# Design review: a nanobody against a DUF3509 domain-containing protein

The target is a DUF3509 domain-containing protein.

Target sequence: MSIQHRTQDAIRTLTAAFAPFDCLIQATRKGNFSFTIVDQHGVACHSERLYPEQYDDSGKMEEVINRVRKKTLAA

Starting nanobody, numbered sequentially rather than by an antibody scheme: EVQLVESGGGLVQPGGSLTLSCAASGFTDSDYVMAWYRQAPGKKRELVAFISGSGFTFYMDSVKGRFTISRDNAKNSVYLQMNSLRAEDTAVYYCAALGSDGASLSWGQGTLVTVSS

Every structure and outcome here is a computed prediction, and none rests on a binding measurement.

## The CDR2 turn, its aromatic flank and CDR1

Trial 1 applies S54G+A103T to the starting design, and the modelled interface improves. In CDR2, S54 hydrogen-bonds to target D9, and G54 keeps that link through its backbone. CDR3 position 103 has no stable target contact before or after, so the contacts do not show which edit helps. Both carry forward into the reference, the best design so far, on which each new trial is built.

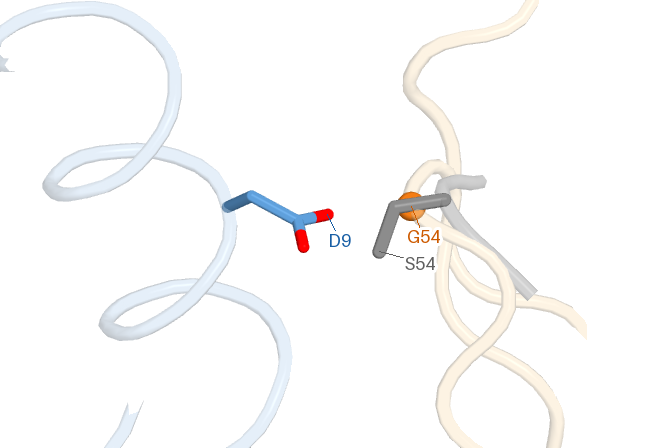
S54G beside target D9, with the old side chain in gray, the new one in orange and target residues in blue. Dashes in these pictures mark polar contacts in a single prediction; the discussion ignores those that don't recur across predictions.

Trial 2 makes the CDR2 edit F58L, and the modelled interface deteriorates sharply. F58 lies against target E62, I65, N66 and R69, whereas the leucine variant has no reliable predicted placement. Leucine is hydrophobic too, which suggests that this stretch of helix needs the broad, flat surface of the ring.

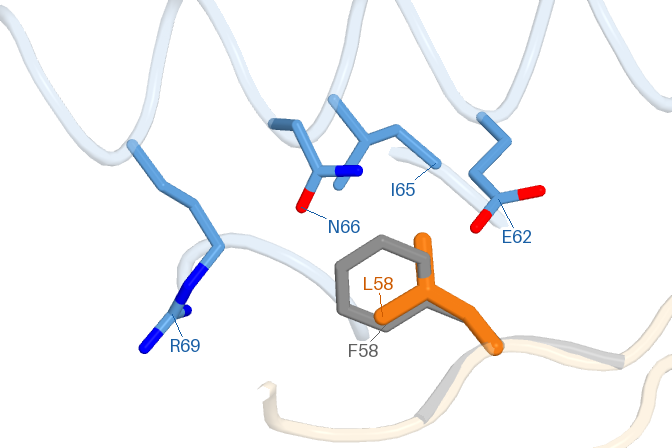
F58L laid onto the reference pose, with target E62, I65, N66 and R69.

With D31G+V33I+S100A in trial 3, the modelled interface deteriorates greatly. In the reference, CDR1 residue D31 rests on target H5, hydrogen-bonds to it and makes a backbone hydrogen bond with target R12. Binder V33 covers target R12 and A16, while S100 in CDR3 grazes that arginine. The variant cannot be placed with confidence. Losing the aspartate is a plausible cause, though the edits are not separated.

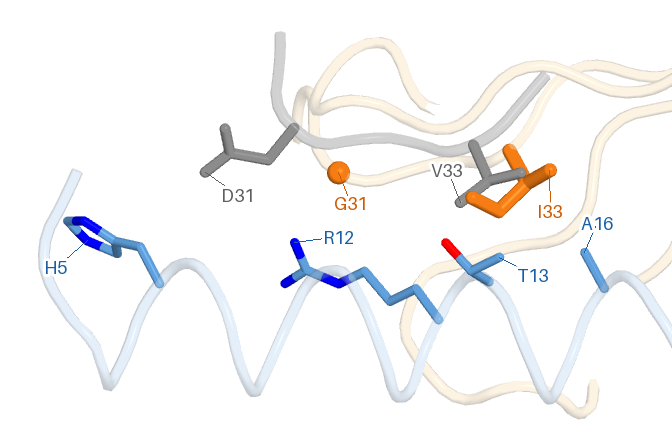
V33I and D31G near target H5, R12, T13 and A16.

Trial 4 combines G53S+G54S+T103S and brings a large deterioration in the modelled interface. Binder G53 only brushes target D9, and G54 bonds to it through the backbone. Both new CDR2 serines hydrogen-bond to that aspartate, and position 103 still lacks a steady contact. These contacts do not explain the loss, although the turn may need a backbone shape that glycine adopts more easily.

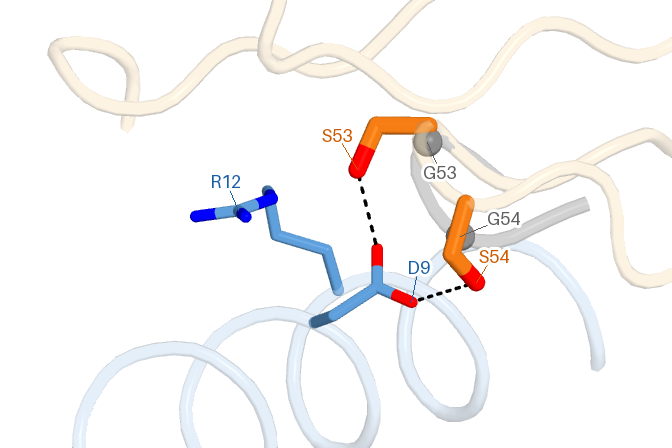
G53S and G54S with target D9 and R12.

In trial 5 the single CDR1 edit S30N improves the modelled interface. Neither serine nor asparagine holds a steady contact with the target, so the effect is presumably indirect, perhaps through the shape of the loop that presents binder D31. N30 joins G54 and T103 in the reference.

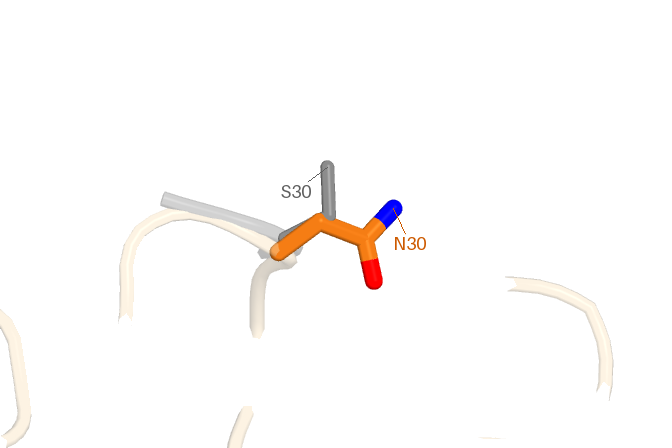
S30N, with no target residue close enough to be drawn.

## The surface around target R12 and T13

Trial 6 introduces D31Q+F56Y, and the modelled interface deteriorates severely. In the reference, binder D31 engages target H5 and R12, and F56 in CDR2 sits among target T13, S58, M61, E62 and I65. The variant adopts a different pose, with Q31 skimming target A27 and R29 and Y56 lying on target Q8, I11 and I25. Both edited positions therefore lose their original partners, and either edit could be responsible.

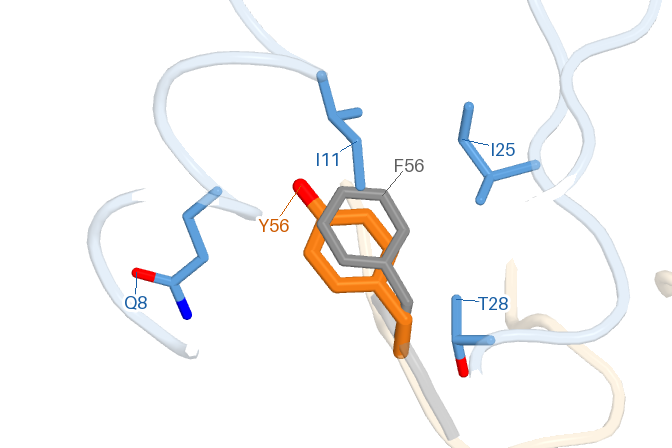
F56Y with target Q8, I11, I25 and T28, the old binder laid onto the new pose.

After S100D in trial 7, the modelled interface is essentially unchanged. A glancing contact between CDR3 and target R12 becomes a salt bridge. The cost of drawing charged groups away from water may offset their attraction, as often happens at the edge of an interface. The reference keeps S100.

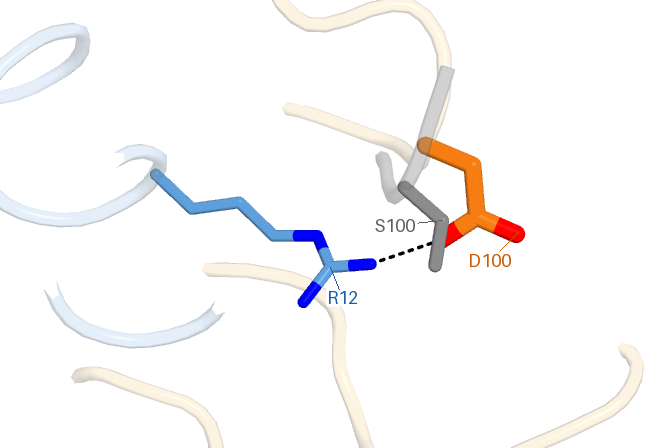
S100D beside target R12.

Trial 8 pairs S52G+L98F, and the modelled interface deteriorates by a wide margin. S52 in CDR2 lightly touches target D9 and T13, and L98 in CDR3 fits against target R12, T15 and A16. No dependable pose emerges for the variant. Phenylalanine may be too bulky for the leucine's place on the helix, or glycine may loosen CDR2.

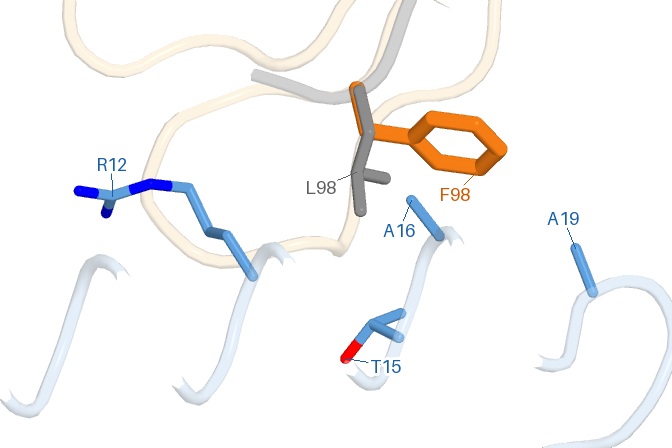
L98F laid onto the reference pose, with target R12, T15, A16 and A19.

Under F50Y+G54Y, trial 9, the modelled interface deteriorates heavily. Binder F50 in CDR2 ordinarily covers target T13 and A17, while G54 bonds to target D9. The nanobody now sits differently: Y50 hydrogen-bonds to the backbone of target C23 and I25 and leans on L24 and I25, and binder Y54 meets target A27. The shift suggests that the original site accommodates at least one tyrosine poorly.

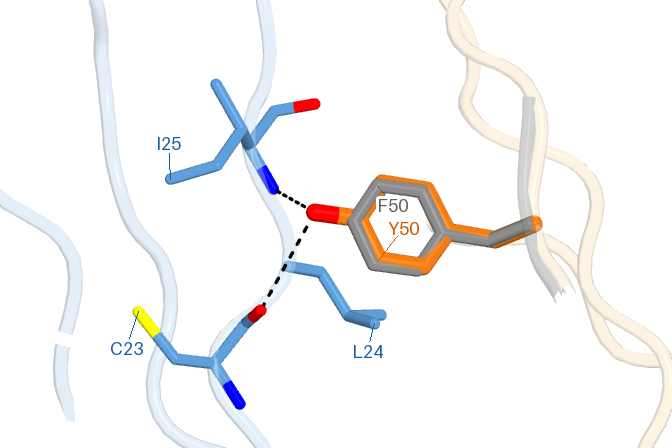
F50Y with target C23, L24 and I25, the old binder laid onto the new pose.

Trial 10, D31Y+F50Y, produces a steep deterioration of the modelled interface. The hold of binder D31 on target H5 and R12, and of binder F50 on target T13 and A17, gives way to an uncertain placement. F50Y is shared with trial 9, consistent with a hydroxyl being unwelcome on a largely nonpolar patch, but each time it comes with a second bulky edit.

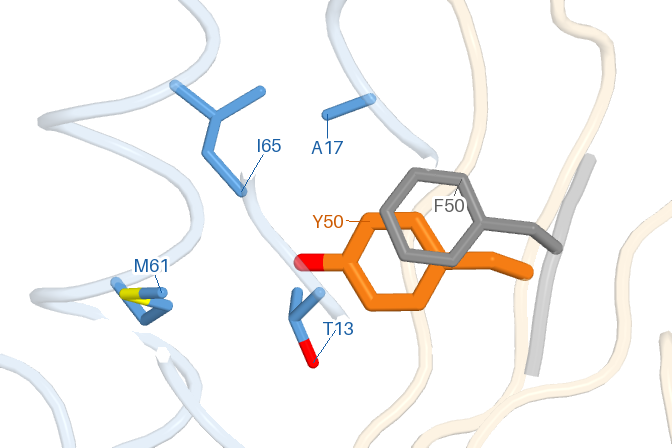
F50Y near target T13, A17, M61 and I65.

Trial 11 edits CDR2 with F50R+S52Q+F58Y, and the modelled interface deteriorates greatly. In the reference, F50 covers target T13 and A17, F58 lies along the target helix from E62 to R69, and S52 brushes target D9 and T13. The variant has no trustworthy pose. A charged arginine in place of a packed ring is a likely burden, though the other edits may contribute.

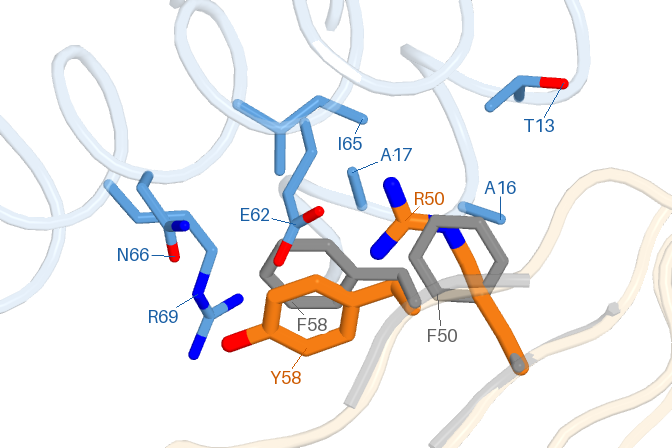
F50R and F58Y laid onto the reference pose, with target T13, A16, A17, E62, I65, N66 and R69.

With D31T+S100Y in trial 12, the modelled interface deteriorates, though less steeply. T31 loses the aspartate's contacts with target H5 and only grazes target R12. Y100 goes beyond the serine's light touch, lying against target Q8 and R12 and hydrogen-bonding to Q8. Binder S52 also gains a hydrogen bond to target D9, while binder L98 loses its packing against target R12. The new contacts apparently do not repay those lost.

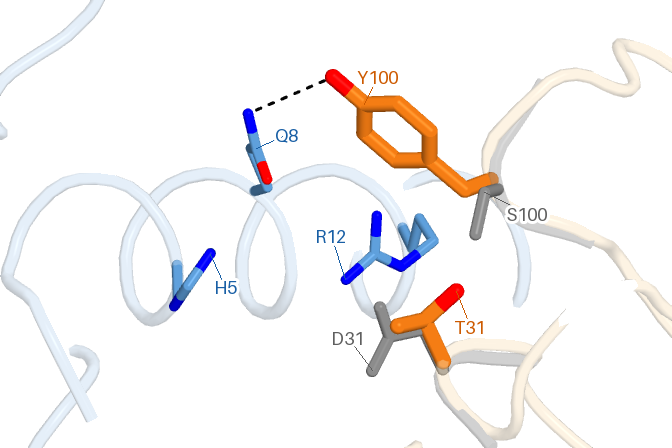
D31T and S100Y with target H5, Q8 and R12.

Trial 13 makes D31Q+F56S, and a large deterioration of the modelled interface follows. The variant cannot be placed reliably. Serine is probably too small and polar to fill the space F56 occupies among target T13, S58, M61, E62 and I65. As in trial 6, however, D31Q also removes the charge beside target H5 and R12, so the cause remains ambiguous.

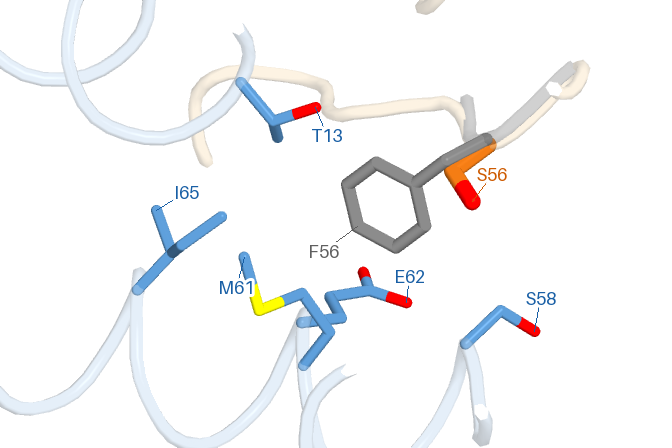
F56S among target T13, S58, M61, E62 and I65.

## The turn at target D9 and the nanobody framework

In trial 14, G53R alone makes the modelled interface deteriorate sharply. Glycine sits just within reach of target D9, and an arginine might be expected to pair with that acid, yet no convincing pose results. Together with trial 4, this suggests that binder position 53 needs the small size or backbone freedom of glycine.

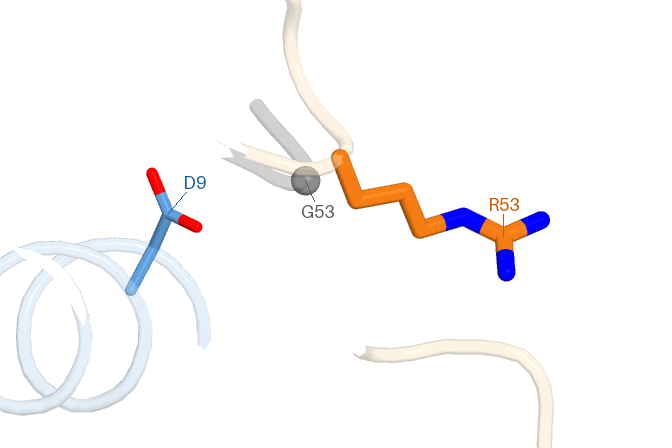
G53R beside target D9.

Trial 15 combines M34V+G54S+D101S, and the modelled interface improves. S54 hydrogen-bonds to target D9 in place of the glycine's backbone bond, while positions 34 in CDR1 and 101 in CDR3 have no steady contact in either form. In the framework, Y37 gains packing against target A19 and a hydrogen bond to its backbone, and L47 settles against target R69. Meanwhile binder F56 loses target E62 and I65, and binder F58 loses target R69.

This looks like a small reseating of the nanobody, which cannot be assigned to one edit. It does show that S54 is tolerated here, making G53S the likelier culprit in trial 4. All three edits enter the reference.

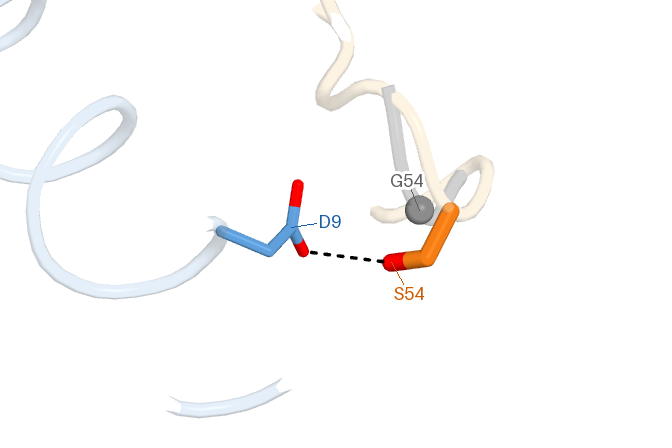
G54S beside target D9.

## CDR3 and the aromatic face of CDR2

With S52R+L98D+G99W in trial 16, the modelled interface deteriorates severely. Binder L98 rests on target R12 and T15, while the small S52 and G99 lightly touch target D9 and T13, and R12, respectively. The variant has no credible placement. Two large side chains may crowd the helix, and aspartate gives up the leucine's nonpolar surface.

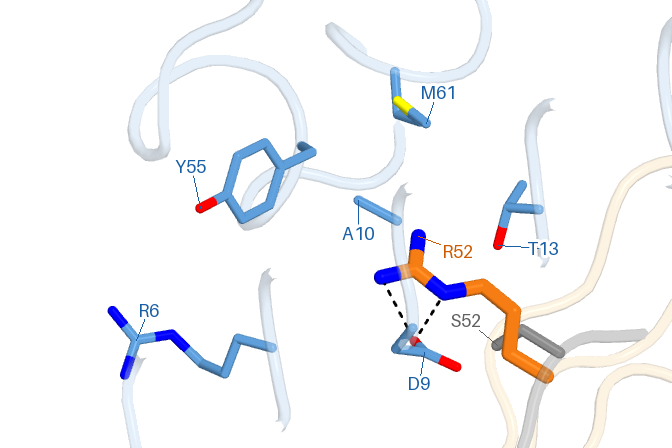
S52R with target R6, D9, A10, T13, Y55 and M61.

Trial 17, F50V+F58K, leads to a major deterioration in the modelled interface. In the current reference, F50 contacts target T13, A17 and I65, and F58 contacts target E62, I65 and N66. Without these rings the pose is undetermined. Lysine could in principle pair with target E62, but any such attraction seems a poor substitute for the lost packing.

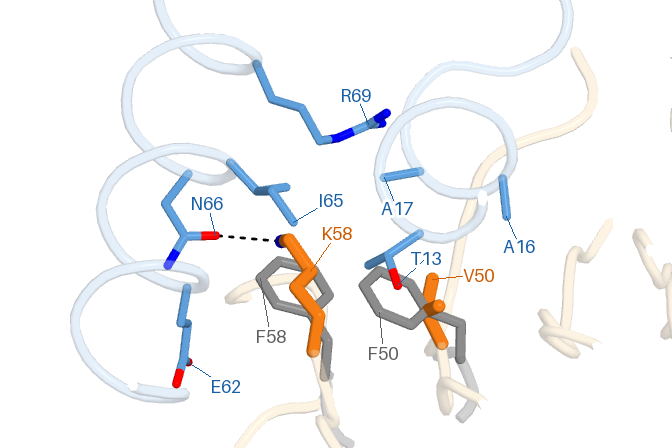
F58K and F50V near target T13, A16, A17, E62, I65, N66 and R69.

Trial 18 applies F58Y+G99M, and the modelled interface deteriorates greatly. Y58 keeps the ring's contacts, adds target R69 and hydrogen-bonds to target N66, while M99, like glycine, only grazes target R12. Binder F56 regains target E62 and I65, but Y37 loses its hydrogen bonds to the backbone of target A16 and A19 and its packing on A19. That framework loss may outweigh the gains, though either edit could cause it.

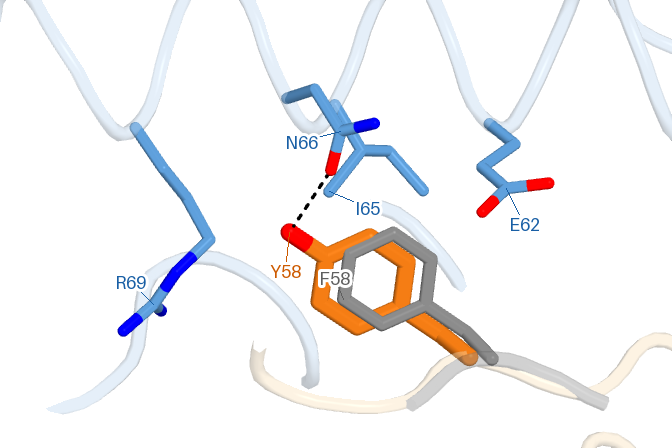
F58Y with target E62, I65, N66 and R69.

## The whole interface

The best design is the reference set in trial 15. It differs from the start by S30N+M34V+D101S+A103T, with position 54 back at serine, and its modelled interface is confidently placed and greatly improved.

Final sequence: EVQLVESGGGLVQPGGSLTLSCAASGFTDNDYVVAWYRQAPGKKRELVAFISGSGFTFYMDSVKGRFTISRDNAKNSVYLQMNSLRAEDTAVYYCAALGSSGTSLSWGQGTLVTVSS

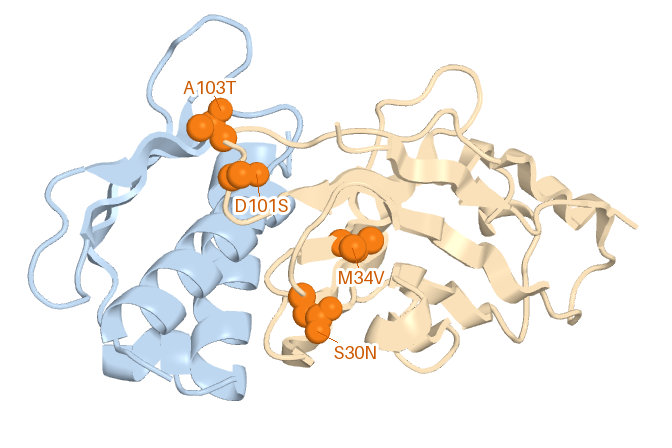
The final complex, with the target in pale blue, the binder in pale orange and the side chains that differ from the start as orange spheres.

The predictions favor a nonpolar core spanning two helical stretches of the target. Phenylalanines carry it: binder F50 on target T13, A17 and I65, binder F56 on target T13, S58 and M61, and binder F58 on target E62, I65 and N66. Only F58 is tested by a single edit. Aliphatic V33, L98 and L105 extend the core over target R12, T15 and A16.

Around this core, the predictions favor aspartate at binder position 31 for target H5 and R12, and a compact turn at target D9, with serine at 52, glycine at 53 and serine or glycine at 54. The framework takes part too: Y37 bonds to the backbone of target A16 and A19, W107 covers target A19, L47 and M60 meet target R69, and K64 forms a salt bridge with target E62.

The variants to avoid are those that shrink, charge or hydroxylate the phenylalanines, replace D31 or L98, or put bulk at binder positions 52 to 54 or 99, although most of this evidence comes from combined edits. An extra hydrogen bond or salt bridge does not guarantee stronger predicted binding. All four retained edits lie at positions without steady target contact, so the predictions favor keeping the contacting side chains and varying the loop residues around them.